# Side-chain swaps in a minibinder against an Agrobacterium DUF6998 protein

The target was a DUF6998 domain-containing protein from Agrobacterium.

Target sequence: MIGGPVTRHKLPEEIRALIHARNMLRNRFKHHDLSFTLDGNLVGDLGEAVAAELFGLKLVPTRAFKAVDAYDTENRSVQIKASGRGKTFAFTHSELCADRLIALIFDYENEEVEVVYDGEYRAAISRLPDTWDGQKSVSVHFLRTLKR

Starting binder: GLKYEYSDLDNWENWNQEQLKKFLREMIEELKENGTKDDIEEAAAVLLEYREDYPPEYHPYFDEAVRILKELAKQQ

A model of the two together, with the target as the first chain:
């Protein structure tokens, strides 16, 4: 690979259409200070679909494994995280972690996705305690420092 | 680990100025006691990002917190 890996990717047409419609809503109703954020299950599904296409992942049924979203071409387990907000990612503690984390940020204005982190899962959560209840967040700033 | 969560700052619609000030004060105290230079620099960067989500009347609290964190980082 010449130079570093490409970290920004043009989104599939169907996803760009969804984002375009969201941006039109934000513009039409901008005086109400509404965000129209794509979040929750939708952004998660978009992230898994995009990551699978970009990296050749084999997605697993979500009800089967809560800590693993996919397997890559080298049969490493993968967790996929996606956000449209761009500041943090939330992690639930699991005794059995994925091998690899792929973290994506959707850029609604440019209709692109950024791969913020693709690396060892344990390195990404290295600032979190050994165990915790509920969710704890890791900043995008920290993840970017790991990728140098 | 450190005893604050950046995602609590997503509550801007439900927080008043006193709640934000309390969060920022507690974050700074935690970083003084237990934070590395990298932790402190991360906090300052993240606060600048969240500042942009808040109405202008909240910005001075973010700016003061960032100033304090930058000074603290120099002392590490």
């Amino acid at each position: 690979m010449i130079g570093g890996p490409v970290t920004r990717h043009k989104l599939p047409e169907e996803i760009r259409a969804l984002i375009h419609a969201r941006n039109m809503l934000r513009n039409r109703f901008k005086h109400h200070d509404l965000s129209f954020t794509l979040d929750g299950n939708l952004v998660g599904d978009l992230g898994e679909a995009v990551a699978a296409e970009l990296f050749g992942l084999k997605l697993v049924p979500t009800r089967a494994f809560k800590a693993v979203d996919a397997y890559d071409t080298e049969n490493r387990s993968v967790q996929i995280k996606a956000s449209g907000r761009g500041k943090t990612f939330a992690f639930t503690h699991s005794e059995l972690c994925a091998d690899r984390l792929i973290a994506l940020i959707f850029d609604y204005e440019n209709e692109e996705v950024e791969v913020v982190y693709d690396g060892e899962y344990r390195a990404a959560i290295s600032r979190l305690p050994d165990t915790w209840d509920g969710q704890k967040s890791v900043s995008v700033h920290f993840l970017r420092t790991l990728k140098r | 680990g450190l005893k604050y969560e950046y995602s609590d700052l997503d509550n801007w619609e439900n927080w008043n100025q006193e709640q934000l000030k309390k969060f920022l004060r507690e974050m700074i105290e935690e970083l003084k006691e237990n934070g590395t230079k990298d932790d402190i620099e991360e906090a300052a960067a993240v606060l600048l990002e969240y500042r942009e989500d808040y109405p202008p009347e909240y910005h001075p609290y973010f700016d003061e917190a960032v100033r304090i964190l930058k000074e603290l980082a120099k002392q590490q």

All structures and binding outcomes described here were computed, not measured.

## Helix 3 and the amino-terminal segment

The first mutant, Y50->R, replaced a helix 3 tyrosine that lay against target K87. Predicted engagement fell far below that of the starting binder, which remained the working design. No reliable pose emerged, plausibly because a positive side chain had displaced an aromatic ring beside a lysine.

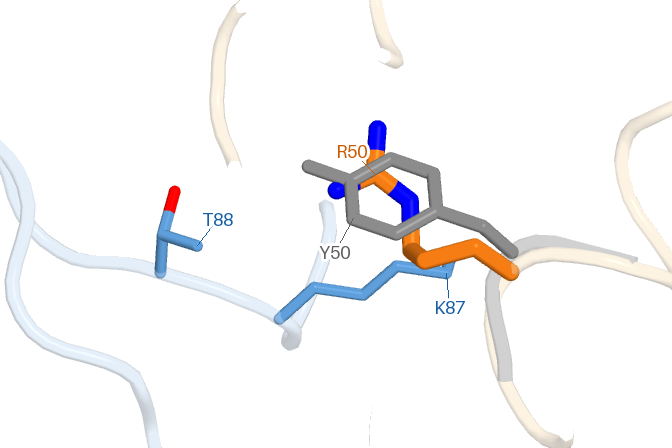
Y50->R overlaid on the earlier pose near target K87 and T88, with the old side chain gray, the new one orange and target residues blue. Each close-up shows one of several predicted models, with close polar atoms joined by dashes; only those that persist from model to model count as bonds in the text.

S7->I altered a helix 1 serine that grazed target T88 and S137, while E49->M removed a helix 3 glutamate resting on target K87. With both swaps, the binder was expected to bind far less tightly. It could not be placed with confidence; crowding at position 7 or lost charge at 49 might have been responsible.

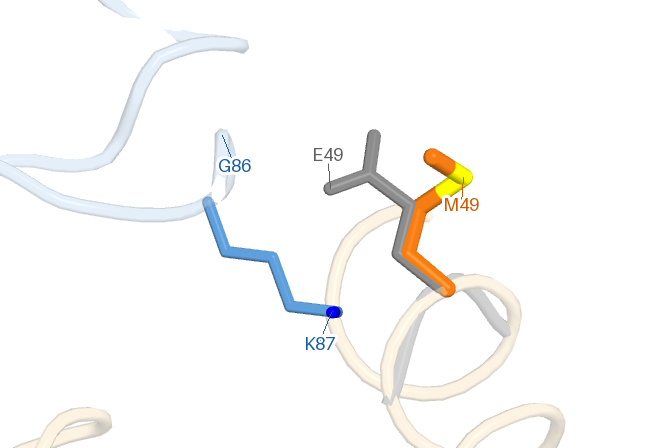
E49->M overlaid on the earlier pose near target G86 and K87.

K37->A shortened a helix 3 lysine with no stable target contact. One would expect this mutant to bind about as tightly as the working design, and it was not retained. The alanine likewise stayed clear of the target.

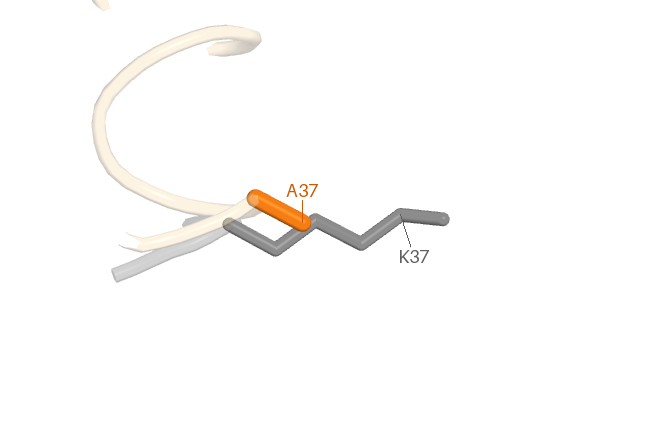
K37->A, with no target residue near enough to draw.

G1->Q added a side chain where the binder's terminus brushed target R127 and P129, and E49->N neutralized the glutamate against target K87. Together they yielded a looser predicted binder. Its pose was uncertain, and although loss of an acid beside lysine was a plausible cause, the swaps were not separated.

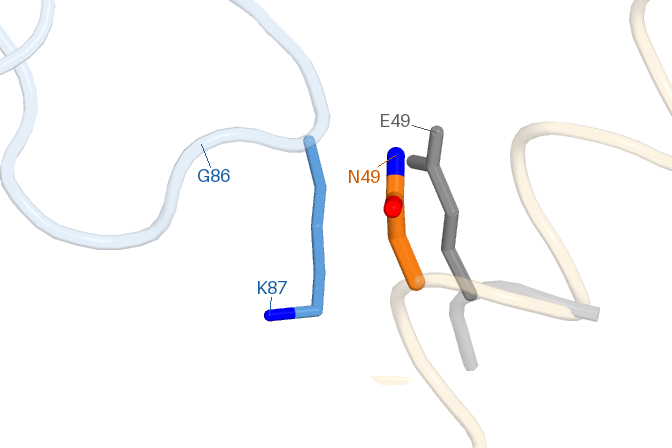
E49->N near target G86 and K87.

E5->Q changed a loop glutamate that formed a salt bridge with target K136 and hydrogen bonds to S137. Its companion, E42->D, shortened a helix 3 glutamate that paired with target R127, hydrogen-bonded to S139 and lay on H141. The combination sharply decreased predicted affinity. No dependable pose remained, perhaps because one acid had lost its charge and the other its reach.

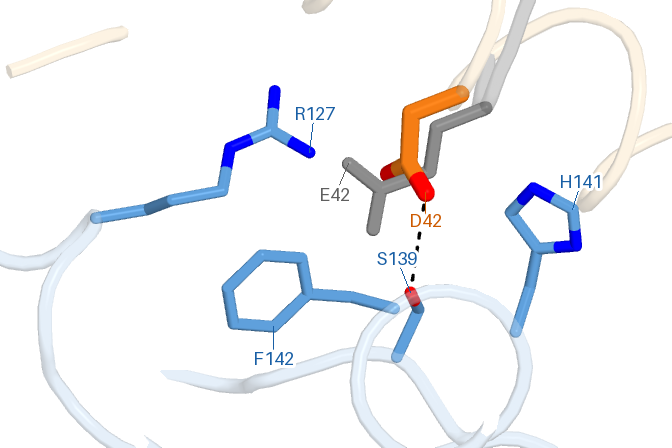
E42->D among target R127, S139, H141 and F142.

## Around target R127 and the K136–S137 strand

D39->R reversed the charge of a helix 3 aspartate that formed a salt bridge with target R127. The predicted verdict was a gain, and this mutant became the working design. Binder R39 lay against target R127 despite their like charges. Arginines can stack their flat guanidinium groups, and such packing may have been worth more than an exposed ion pair.

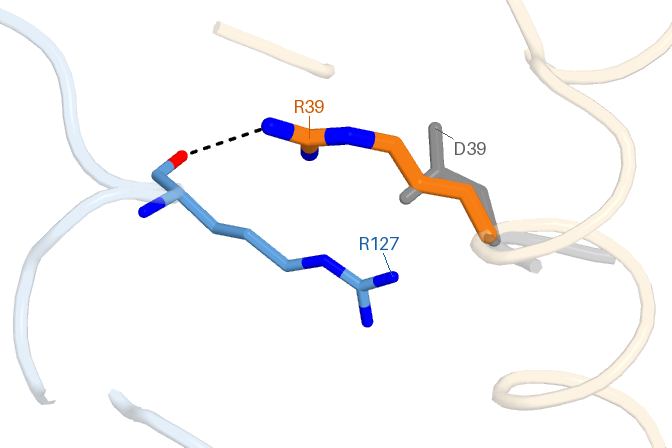
D39->R beside target R127.

G1->Q, at the terminus skimming target P129, was next paired with S7->G, which removed the side chain grazing target T88 and S137. Predicted engagement was comparable to that of the working design, so neither was kept. Binder Q1 hydrogen-bonded to the target R127 backbone and met P129, the G7 backbone bonded to target S137, and binder Y50 reached target T88. Binder E5, however, lost a hydrogen bond to S137, possibly offsetting these additions.

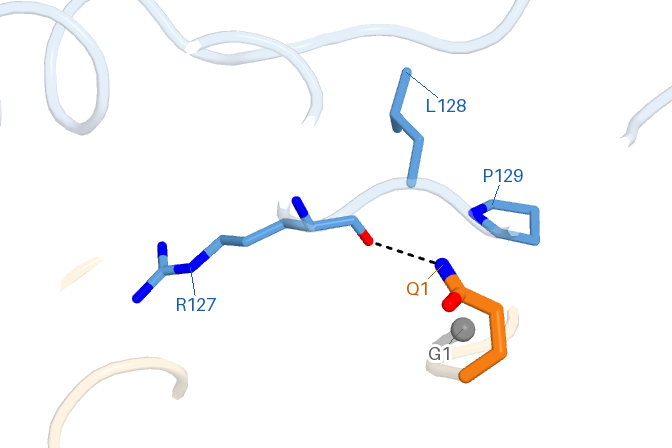
G1->Q near target R127, L128 and P129.

S7->L enlarged the serine near target T88 and S137, while E42->L removed the acid engaging target R127, S139 and H141. This mutant was expected to bind far less tightly. It had no trustworthy pose. Leucine could supply neither the salt bridge nor the hydrogen bond of E42, and may also have crowded position 7.

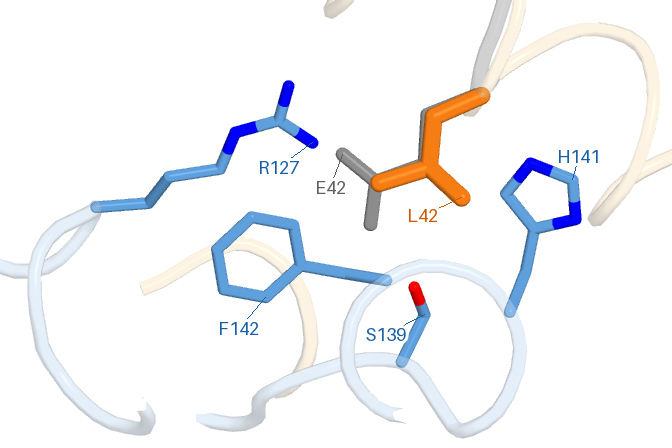
E42->L overlaid on the earlier pose among target R127, S139, H141 and F142.

E5->D shortened the acid contacting target K136 and S137, and S7->G again removed the serine side chain near target T88 and S137. One would expect this mutant to bind more tightly, and both swaps entered the working design. Binder D5 gave up the salt bridge but still lay against K136 and kept its hydrogen bonds to S137. The G7 backbone also bonded to S137, and binder Y50 met target T88. The shorter acid may have suited a closer approach allowed by glycine, although neither swap was tested alone.

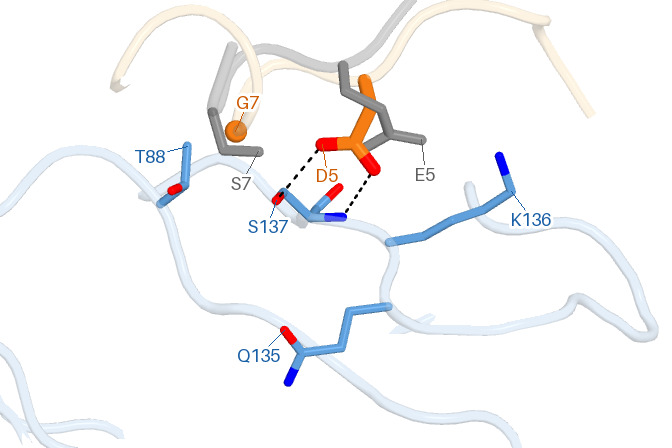
E5->D and S7->G beside target T88, Q135, K136 and S137.

R39->D restored the aspartate where arginine had rested on target R127, and E49->D shortened the glutamate against target K87. The pair yielded a looser predicted binder. The salt bridge to R127 returned and binder D49 still touched K87. Undoing the earlier arginine swap probably contributed, leaving the effect of D49 unresolved.

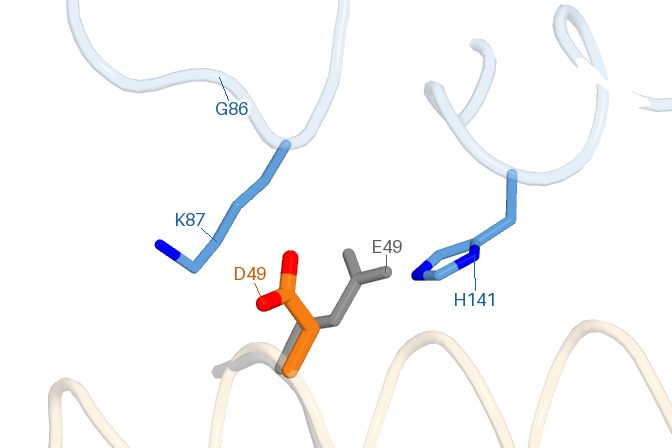
E49->D near target G86, K87 and H141.

## The periphery and the faces of helices 1 and 3

K74->A truncated a helix 4 lysine that made no persistent contact with the target. The swap left predicted affinity essentially unaltered and was not carried forward. Alanine made no contact either, consistent with a position outside the interface.

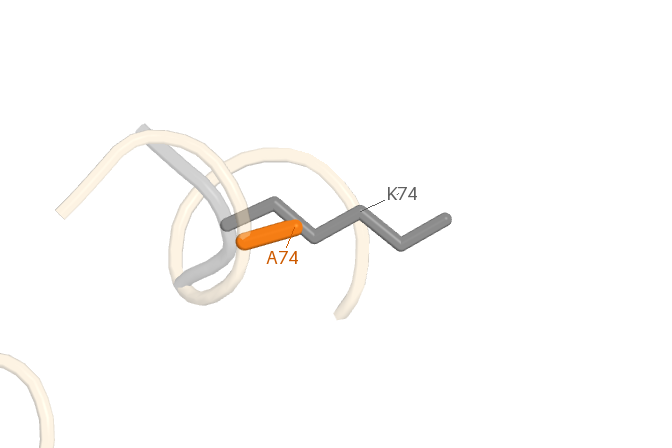
K74->A, with no target residue within drawing range.

D8->K reversed the charge of a helix 1 residue that also lacked a steady partner on the target. The predicted verdict was a loss. The lysine found no partner either, so contacts did not explain the result; longer-range repulsion from this basic target surface was one possibility.

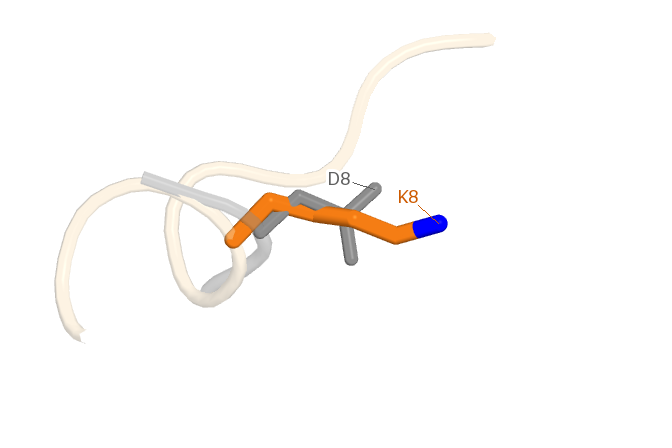
D8->K, with no target residue close enough to show.

E49->H and D53->R replaced the helix 3 acids at target K87, the former lying against it and the latter forming a salt bridge. Predicted engagement was greatly reduced. No confident placement was found, probably because the lysine had lost its acidic partners and faced a positive charge instead.

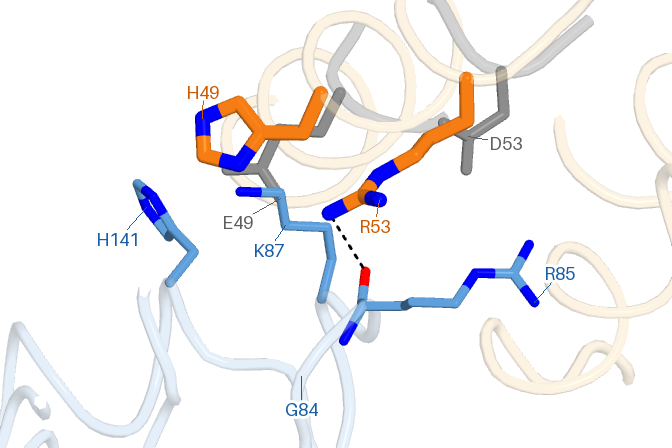
E49->H and D53->R near target G84, R85, K87 and H141.

Y6->N removed a helix 1 ring that rested on target S139. With this swap, the binder was expected to bind much less tightly. Binder N6 hydrogen-bonded to target K136, D5 exchanged its earlier bonds to target S137 for a backbone-to-backbone one, and Y50 left target T88. The ring had apparently helped to seat the surrounding interface.

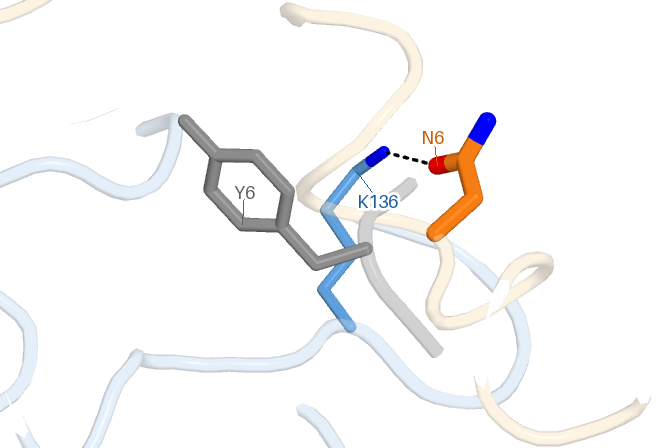
Y6->N near target K136, with the earlier binder overlaid on the new pose.

R39->Q replaced the arginine against target R127, while V46->T made polar a helix 3 valine that skimmed target S139 and H141. One would expect this mutant to bind more weakly than the working design. Binder Q39 still touched R127, and both T46 and E42 now pressed on S139. The added contacts did not explain the decline, which might have reflected lost arginine stacking or the poorer helix-forming tendency of a polar, branched residue at 46.

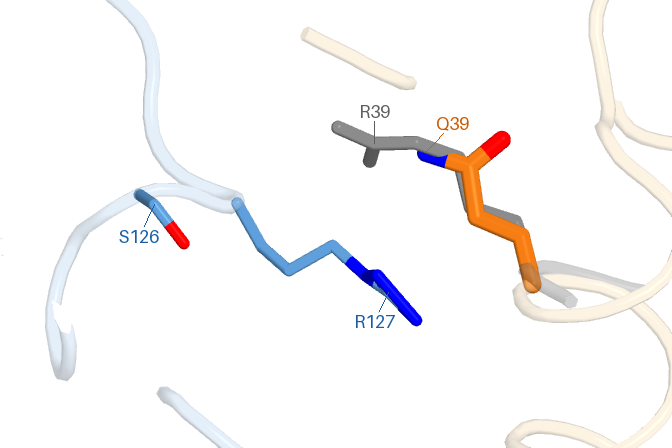
R39->Q beside target S126 and R127.

D10->E lengthened a helix 1 acid that had begun in a salt bridge with target R85 but by now only grazed R85 and T88. Y50->F removed the hydroxyl from the ring against target K87 and T88. These swaps yielded a tighter predicted binder, and both were kept. Binder E10 hydrogen-bonded to the backbone of K87 and T88 and to the T88 side chain, while F50 preserved the ring's packing. Glutamate's extra reach offered a likely explanation, but the contributions were not isolated.

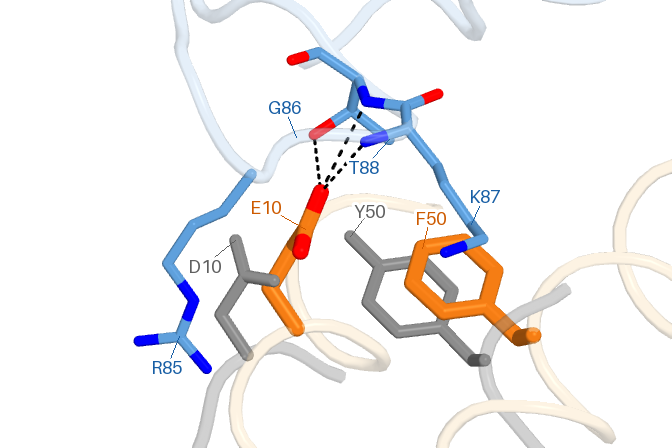
D10->E and Y50->F beside target R85, G86, K87 and T88.

## What the predictions favored

The best design carried E5->D, S7->G, D10->E, D39->R and Y50->F. It had a confidently modelled interface and was predicted to bind far better than the starting binder.

Final binder: GLKYDYGDLENWENWNQEQLKKFLREMIEELKENGTKDRIEEAAAVLLEFREDYPPEYHPYFDEAVRILKELAKQQ

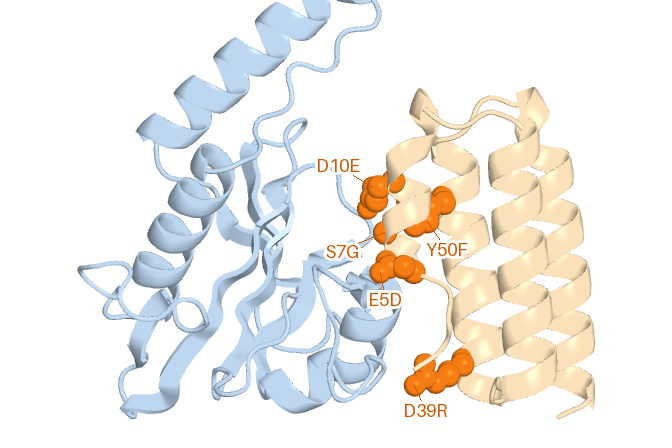
The final complex, with the target pale blue, the binder pale orange and the side chains that differ from the start as orange spheres.

Along the target's K136–S139 stretch, the predictions favored a short acid at binder position 5 together with glycine at 7, both bonding to S137, and tyrosine at 6 against S139. Around target K87 and T88, they favored glutamate at binder position 10, an aromatic ring at 50, and retention of the acids E49 and D53. Target R127 was best served by binder R39, which packed against it and in the final model bonded to its backbone, and by the salt bridge from binder E42. That glutamate also reached target S139 and H141, with binder A45 lying against the histidine.

The predictions disfavored positive charge at binder positions 8 and 50 and replacement of Y6 by asparagine. Bulky residues at 7 and changes to E42, E49 or D53 also accompanied losses, although only in paired swaps. Trimming the noncontacting lysines at 37 and 74 made little difference. Overall, the modelled target preferred acids and aromatic rings against its basic surface, with arginine at binder position 39 as the local exception.